# Nanobody variants against a Bacillales thiol-disulfide oxidoreductase

This site poses a mixed chemical problem. One loop of the target carries Glu11, Glu13 and Glu14 close together, with Lys100 of a nearby helix adding a positive charge. Beside them lies a greasy surface built from Leu10, Ile16, Phe22, Ile26, Val31, Leu64 and Phe94. A binder has to satisfy charge and bury oily side chains within a small footprint.

The target is a thiol-disulfide oxidoreductase from Bacillales, possibly one domain of a longer protein; enzymes of this family catalyse the exchange of disulfide bonds. The binder is a nanobody of 113 residues. Both chains are numbered sequentially from the first residue shown, so nanobody positions do not follow an antibody numbering scheme.

Structures and binding effects alike are computed estimates, and only experiments could confirm them.

Target sequence: MKIRNPMPPLEGEEVILNEHKFERQIEGRLVLIYFWSISCKQCEGSLVKLNELKQIFRSKLNILTVHMPRAEKDKAMDPIKDKIENLAIPFPVFVDSELKISDAFQNQIVPAFYLFDQEGLLRFYKVGLMSTKQLEQKISRII

Starting nanobody sequence: DVQLVESGGGLVQPGGSLRLSCAASESVSPRSVMAWYRQGPGEQRELVAVITSSGSATYADSVKGRFTISRDNAKNMVYLLMSNLRPEDTAVYYCNRLFGRPWGQGTQVTVSS

Folding the sequences together gives this model.
């Protein structure tokens, strides 16, 4: 991915989990795409921080997540559903078991963060851990 | 370069039905997550329904039980069957990839009492 590239297609062969968490208002909002895996313990801490970030920006930011498997065992649907419930994840979860979304983003590692502006263009990305404060600062500069 | 063509809108009485169609160009992958959106008078465009390539669908609460999204991947077509239409469903309806750009022209649906 390069800065100012449009968001790649969100391809999915399965049900989007937590789909009731989709917000209907999309136009005029920033979109943060977060890649994680059930086998990634460090990813869990970032999910909590993303909820804090959502509370700061509210109607200015939509957050979507992509479950990217790191091994074949990560593709099992019931463990993914259990993790979503146990962590009370408040965002939609695209199950990317065939790595279609991950490949389109050219993303190979979790956790990862991709921030798109109101026109759907990439403004920032980070592969690896990132603090809520750093994300907040990046978002504030675009809004 | 037009990538999406919406059709099937029109004027209908409350309680009526319409079927919207979306023809996606070859540049839109039939494996893309597709959506219908609508924009009412003086409103922002909002998400109405989402469908995965396997046919799994979700709906806005305001249309649940009345609208059905479907797709034909071989023809790269997406449909919205709207039943029990209400005046508040009056809008321009747009089809796109989920979070996709640019927008087509849309198709007008007018529900007049």
């Amino acid at each position: 991915m390069k800065i100012r590239n449009p968001m790649p297609p969100l391809e999915g062969e399965e049900v989007i989990l937590n789909e009731h968490k989709f917000e209907r208002q999309i136009e005029g909002r920033l979109v943060l795409i977060y890649f994680w895996s059930i086998s990634c313990k460090q990813c869990e801490g970032s999910l909590v921080k993303l909820n804090e970030l959502k509370q700061i920006f509210r109607s200015k930011l939509n957050i979507l997540t992509v479950h990217m498997p790191r091994a074949e065992k990560d593709k099992a649907m019931d463990p993914i559903k259990d993790k979503i419930e146990n962590l009370a994840i408040p965002f939609p979860v695209f199950v990317d078991s065939e790595l279609k979304i991950s490949d389109a983003f050219q993303n190979q590692i979790v956790p990862a963060f991709y921030l798109f502006d109101q026109e759907g263009l990439l403004r920032f990305y980070k592969v690896g851990l990132m603090s809520t404060k750093q994300l907040e600062q990046k978002i504030s500069r675009i809004i | 370069d037009v990538q999406l063509v919406e059709s099937g809108g029109g004027l209908v009485q409350p309680g009526g039905s319409l079927r919207l169609s979306c023809a996606a160009s070859e540049s839109v992958s039939p494996r893309s997550v597709m959506a219908w959106y609508r924009q009412g008078p003086g409103e922002q465009r909002e998400l109405v329904a989402v469908i995965t390539s396997s046919g799994s669908a979700t709906y806005a609460d305001s249309v649940k039980g009345r609208f059905t999204i479907s797709r034909d991947n071989a023809k790269n077509m997406v449909y919205l069957l709207m039943s029990n239409l209400r005046p508040e469903d009056t809008a321009v309806y747009y089809c796109n990839r989920l979070f996709g750009r640019p927008w087509g022209q849309g198709t007008q649906v007018t529900v007049s009492s």

In the starting model, the nanobody's CDR1 and CDR2 lay along the acidic loop, while Leu98 and Phe99 of CDR3 covered the greasy surface. Framework residues Arg45 and Glu46 paired with the target's Glu27 and Arg24. Each variant below was compared with the parent sequence, meaning the best design up to that point.

1. The first variant carried Arg31 to Ile, a substitution in CDR1. All told, the Arg31 to Ile variant was predicted to bind the target far more weakly, and the parent sequence stayed as it was. Arg31 had formed a salt bridge with the target's Glu13, although it also sat near the like-charged Lys100. With Ile31 the model gave no dependable placement of the nanobody, so there were no new contacts to compare. A likely reason is that an uncharged side chain could not pair with Glu13.

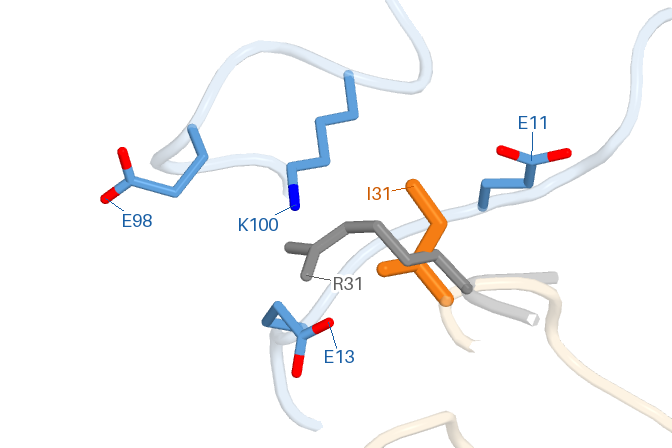
Arg31 to Ile on the nanobody, with the old side chain in gray, the new one in orange and target residues Glu11, Glu13, Glu98 and Lys100 in blue. The close-ups each come from a single predicted structure, whose polar contacts are dashed; the discussion ignores those that don't recur across predictions.

2. The next variant carried Arg101 to Phe, near the end of CDR3. The variant's predicted binding to the target fell far short of the running best, so Arg101 was kept. In the parent sequence, the Arg101 side chain hydrogen-bonded to the backbone of the target's Gln118 and Glu119 and also packed against Glu119. No trustworthy complex was modelled for Phe101. Phe is large enough to cover a surface but has no polar group to replace those hydrogen bonds, which probably counted against it.

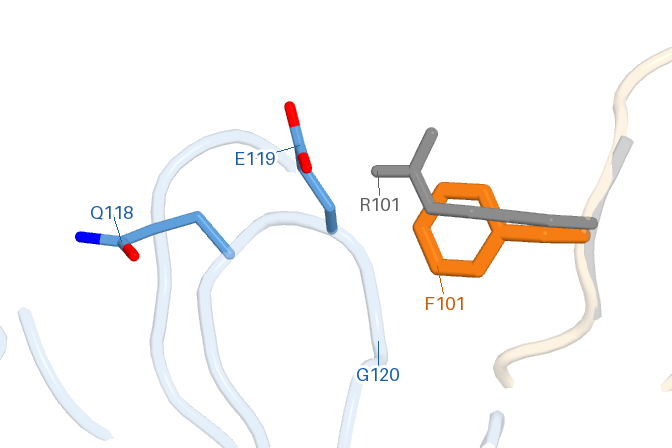
Arg101 to Phe on the nanobody, beside target residues Gln118, Glu119 and Gly120.

3. This variant returned to CDR1 with Arg31 to Asp. Its predicted affinity flag read DOWN, and the parent sequence was retained. The salt bridge to the target's Glu13 was gone. In its place, Asp31 paired with Lys100 and made a backbone-to-backbone hydrogen bond with Gly12. The substitution therefore exchanged one ion pair for another, but it also put a negative charge beside an acidic loop, which may be why the exchange did not pay.

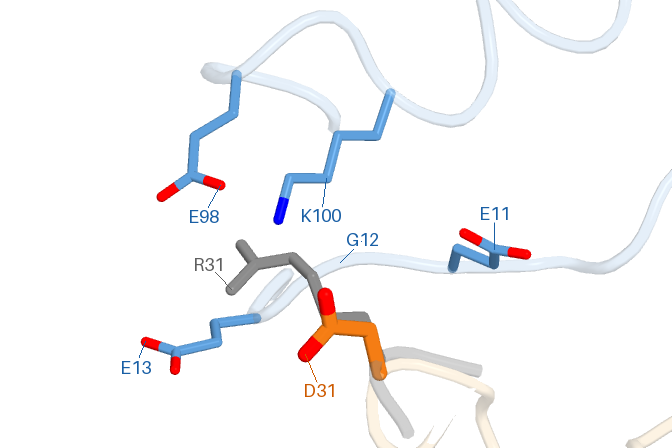
Arg31 to Asp on the nanobody, with target residues Glu11, Gly12, Glu13, Glu98 and Lys100.

4. The same position then received an aromatic ring, Arg31 to Phe. All told, the Arg31 to Phe variant was predicted to bind the target more weakly, and Arg31 remained. Where the arginine had paired with the target's Glu13, Phe31 made only marginal contact with Glu11 and Gly12. The ring brought size without charge, and the acidic loop probably offered it little to pack against.

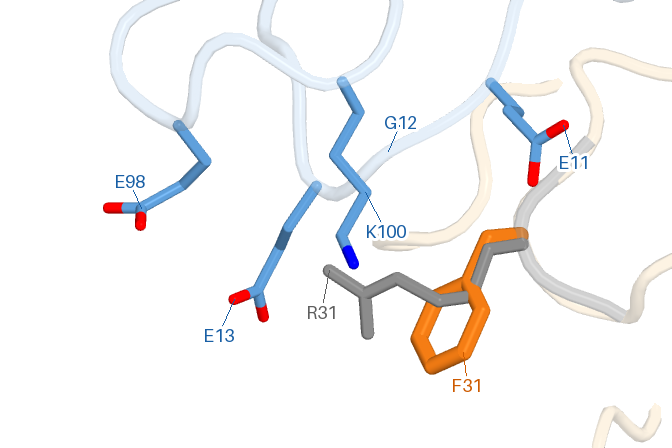
Arg31 to Phe on the nanobody, with target residues Glu11, Gly12, Glu13, Glu98 and Lys100.

5. The substitution here was Ser56 to Asp, in CDR2. The variant's predicted binding to the target was far below that of the running best, and Ser56 was kept. Ser56 had no lasting contact with the target in the parent model, so no particular interaction was there to lose. The model with Asp56 did not settle on a credible complex. An added negative charge near the target's Glu14 may have been unwelcome, though the contacts cannot show this.

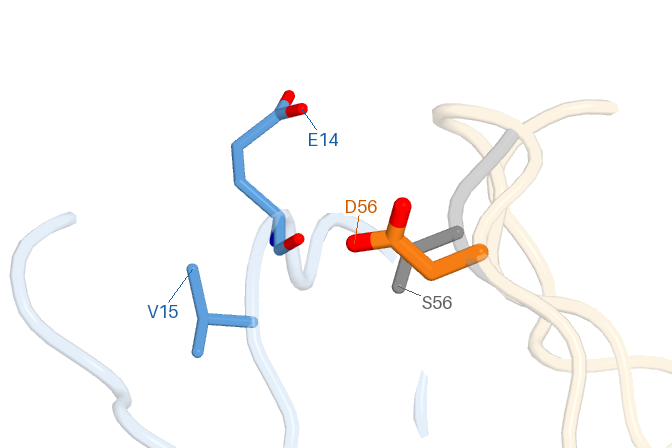
Ser56 to Asp on the nanobody, near target residues Glu14 and Val15.

6. Position 31 was changed once more, this time Arg31 to Glu. The predicted affinity flag was DOWN, by a large margin, and the parent sequence stood. Glu31 formed a salt bridge with the target's Lys100 and a backbone-to-backbone hydrogen bond with Gly12, much as Asp31 had. It also lay close to Glu11, which carries the same charge, and the pairing with Glu13 was lost. That repulsion probably contributed, but the contacts do not settle why Glu fared worse than Asp.

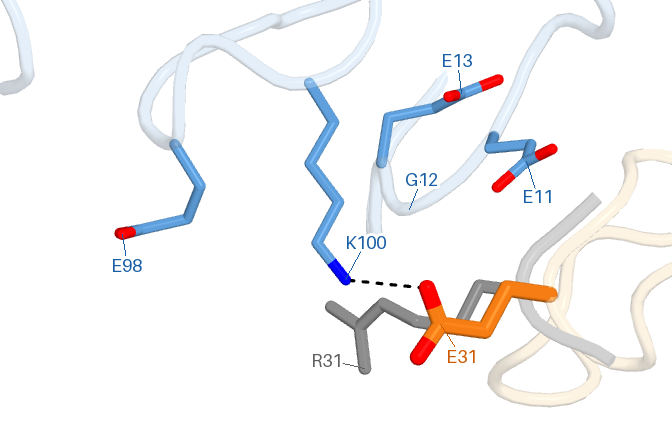
Arg31 to Glu on the nanobody, with target residues Glu11, Gly12, Glu13, Glu98 and Lys100.

7. Two CDR1 substitutions were made together, Pro30 to Arg and Val33 to Leu. All told, the double variant was predicted to bind the target far more weakly, and neither change was carried forward. Position 30 had no steady contact with the target before or after. Leu33 packed against the target's Leu10, Ile16 and Phe94, a wider greasy contact than Val33 had made, but the backbone hydrogen bond between position 33 and Leu10 disappeared. Thr52 also lost its packing on Ile16. The lost hydrogen bond may have mattered, but the two substitutions cannot be judged separately.

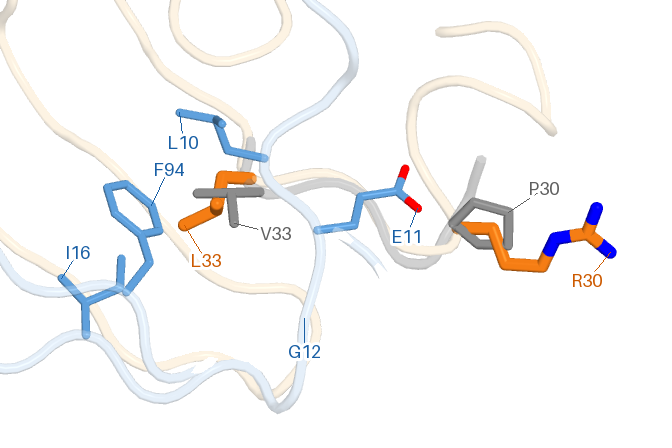
Pro30 to Arg and Val33 to Leu on the nanobody, with target residues Leu10, Glu11, Gly12, Ile16 and Phe94.

8. In CDR2, Ser53 was changed to Arg. The Ser53 to Arg variant's predicted binding to the target underperformed the running best, so Ser53 stayed. The serine side chain had hydrogen-bonded to the backbone of the target's Gly12. Arg53 gave that up for a salt bridge with Glu14, and Phe99 in CDR3 lost its contact with Leu10. The new ion pair looked favorable by itself, but it apparently did not repay the losses around it.

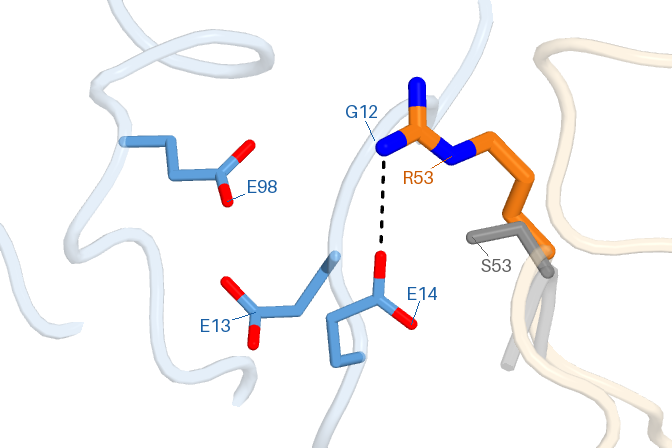
Ser53 to Arg on the nanobody, with target residues Gly12, Glu13, Glu14 and Glu98.

9. Arg101 in CDR3 was tested again, now as Arg101 to Asn. The predicted affinity flag went DOWN, and Arg101 was kept. Asn101 only grazed the target's Glu119, and the hydrogen bonds to the backbone of Gln118 and Glu119 were absent. Asn is polar, as Phe is not, but it is much shorter than Arg, which probably left it unable to maintain those contacts.

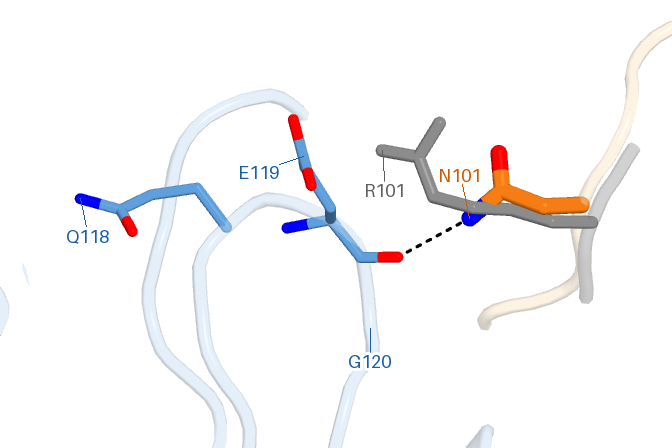
Arg101 to Asn on the nanobody, beside target residues Gln118, Glu119 and Gly120.

10. This variant paired Ser32 to Lys in CDR1 with Arg97 to Ser in CDR3. All told, it was predicted to bind the target far more weakly, and both original residues were retained. Ser32 had touched the target's Pro9, Leu10 and Glu11 only lightly, whereas Arg97 had packed against Pro9. No convincing complex was modelled for the pair. Shrinking Arg97 to Ser would be expected to cost packing, but how much each substitution contributed is unknown.

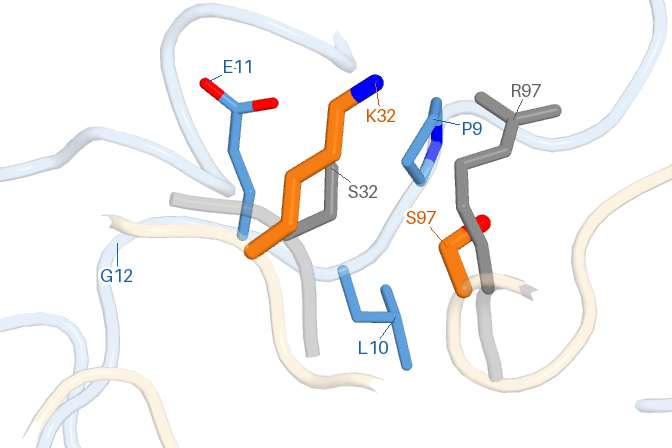
Ser32 to Lys and Arg97 to Ser on the nanobody, with target residues Pro9, Leu10, Glu11 and Gly12.

11. The substitution was Ser54 to Gly, in CDR2. The variant's predicted binding to the target outperformed the running best, and Gly54 was carried forward into a new parent sequence. Ser54 had packed against the target's Glu13; Gly54 had no side chain and made only slight contact with Gly12 and Glu13. The contacts therefore do not explain the gain, since the model improved while touching less at this position.

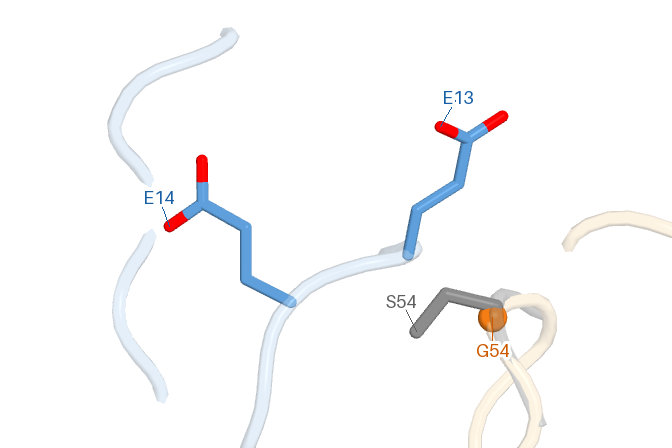
Ser54 to Gly on the nanobody, near target residues Glu13 and Glu14.

12. With Gly54 in place, Phe99 in CDR3 was changed to Tyr. The predicted affinity flag was UP, and Tyr99 joined the parent sequence. Phe99 had packed among the target's Met7, Leu10, Ile26, Val31 and Leu64. Tyr99 kept all of these except Leu10, which Leu98 now covered, and added a hydrogen bond to Asn62. The likely benefit was an aromatic ring that stayed buried while its hydroxyl group found a polar partner.

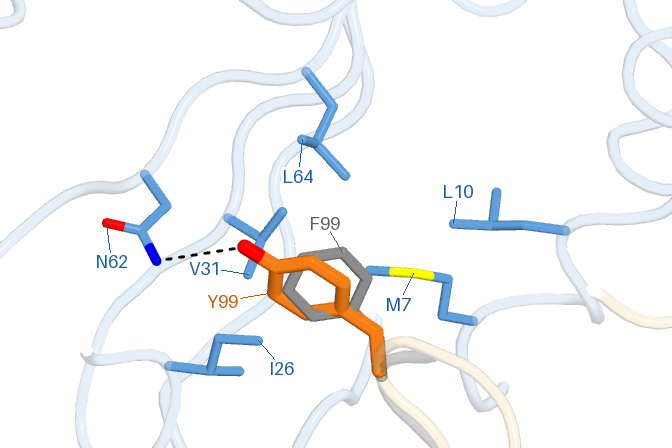
Phe99 to Tyr on the nanobody, with target residues Met7, Leu10, Ile26, Val31, Asn62 and Leu64.

13. Two substitutions came together, Val33 to Tyr in CDR1 and Thr58 to Ser in CDR2. All told, the double variant was predicted to bind the target more strongly, and both changes were carried forward. Tyr33 kept the backbone hydrogen bond with the target's Leu10 and the packing on Leu10 and Ile16. It also reached Glu11, Gly12 and Phe94, and its side chain hydrogen-bonded to the backbone of Glu11. Ser58 packed on Glu19 just as Thr58 had. The new contacts point towards Tyr33, but the pair was not separated.

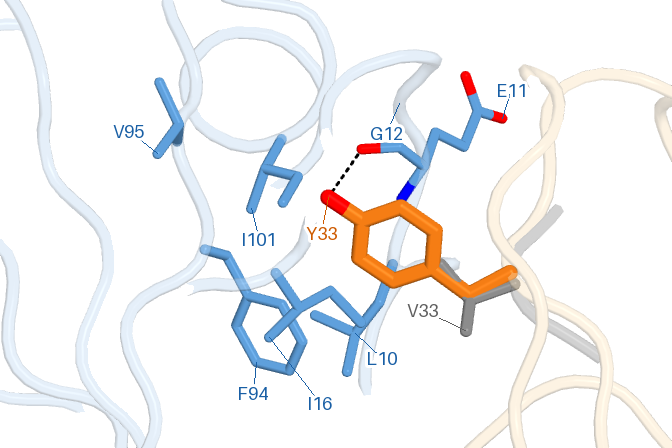
Val33 to Tyr, from the variant that also carried Thr58 to Ser, with target residues Leu10, Glu11, Gly12, Ile16, Phe94, Val95 and Ile101.

14. The new tyrosine was then replaced, Tyr33 to Arg. The variant's predicted binding to the target was far poorer than the running best, and Tyr33 stayed. Arg33 hydrogen-bonded to the backbone of the target's Leu10, Glu11 and Glu14, but it no longer packed on Ile16. Nearby, Arg31 lost its salt bridges with Glu13 and Glu98. Extra hydrogen bonds probably did not make up for the lost aromatic ring and ion pairs.

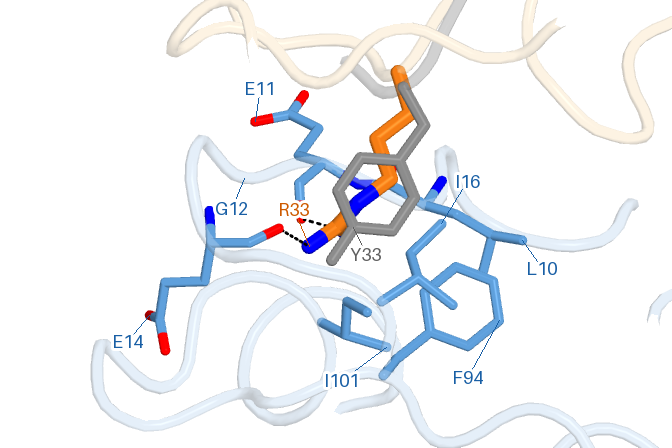
Tyr33 to Arg on the nanobody, with target residues Leu10, Glu11, Gly12, Glu14, Ile16, Phe94 and Ile101.

15. In CDR3, Arg97 was changed to Tyr. The predicted affinity flag was DOWN, and Arg97 was retained. Tyr97 still packed on the target's Pro9, so the direct contact hardly changed. Elsewhere, Ser29 gained a hydrogen bond to Glu11, but Arg31 lost its salt bridge with Glu13. That lost ion pair may account for part of the decline; the contacts at position 97 do not.

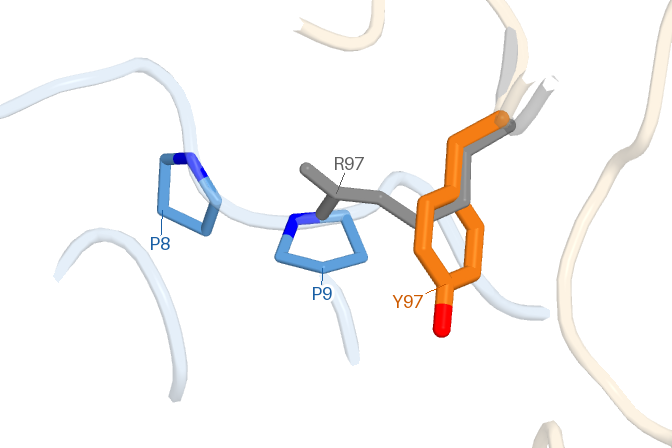
Arg97 to Tyr on the nanobody, beside target residues Pro8 and Pro9.

The best design overall was the parent sequence reached with variant 13, carrying Val33 to Tyr, Ser54 to Gly, Thr58 to Ser and Phe99 to Tyr. It was predicted to bind far better than the starting nanobody.

Final nanobody sequence: DVQLVESGGGLVQPGGSLRLSCAASESVSPRSYMAWYRQGPGEQRELVAVITSGGSASYADSVKGRFTISRDNAKNMVYLLMSNLRPEDTAVYYCNRLYGRPWGQGTQVTVSS

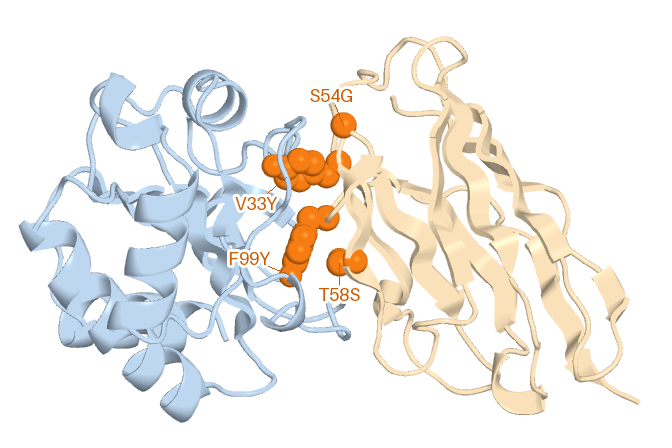
The whole final complex, with the target in pale blue, the nanobody in pale orange and the side chains that differ from the start, at positions 33, 54, 58 and 99, as orange spheres.

## What this target wants from a binder

The predictions favor a positive charge at nanobody position 31, facing the target's acidic loop. Arg31 paired with Glu13 and Glu98 in the final model, and Ile, Phe, Asp and Glu all fared worse there, even though both acids could reach Lys100. Positive charge was no cure-all, however: Arg at position 53 or 33 lost ground despite new polar contacts.

Position 33 appears to suit a large aromatic residue that can also hydrogen-bond. Tyr33 did far better than Arg33, though its gain over Val33 arrived together with Thr58 to Ser. At position 99, Tyr was favored over Phe, consistent with a mostly greasy pocket that has a polar partner in Asn62. Position 101 favored the long, polar Arg over Phe or Asn, so both reach and hydrogen bonding seem to count beside Gln118 and Glu119.

In CDR2, the predictions favored small residues: Ser at 53 and Gly at 54, the latter for reasons the contacts leave open. Asp at position 56 is best avoided. Arg97 was preferred to Tyr, while the loss seen with Ser97 cannot be separated from Ser32 to Lys. The framework contacts of Arg45 and Leu47 persisted in the final model but were never tested by substitution, so their importance remains an assumption.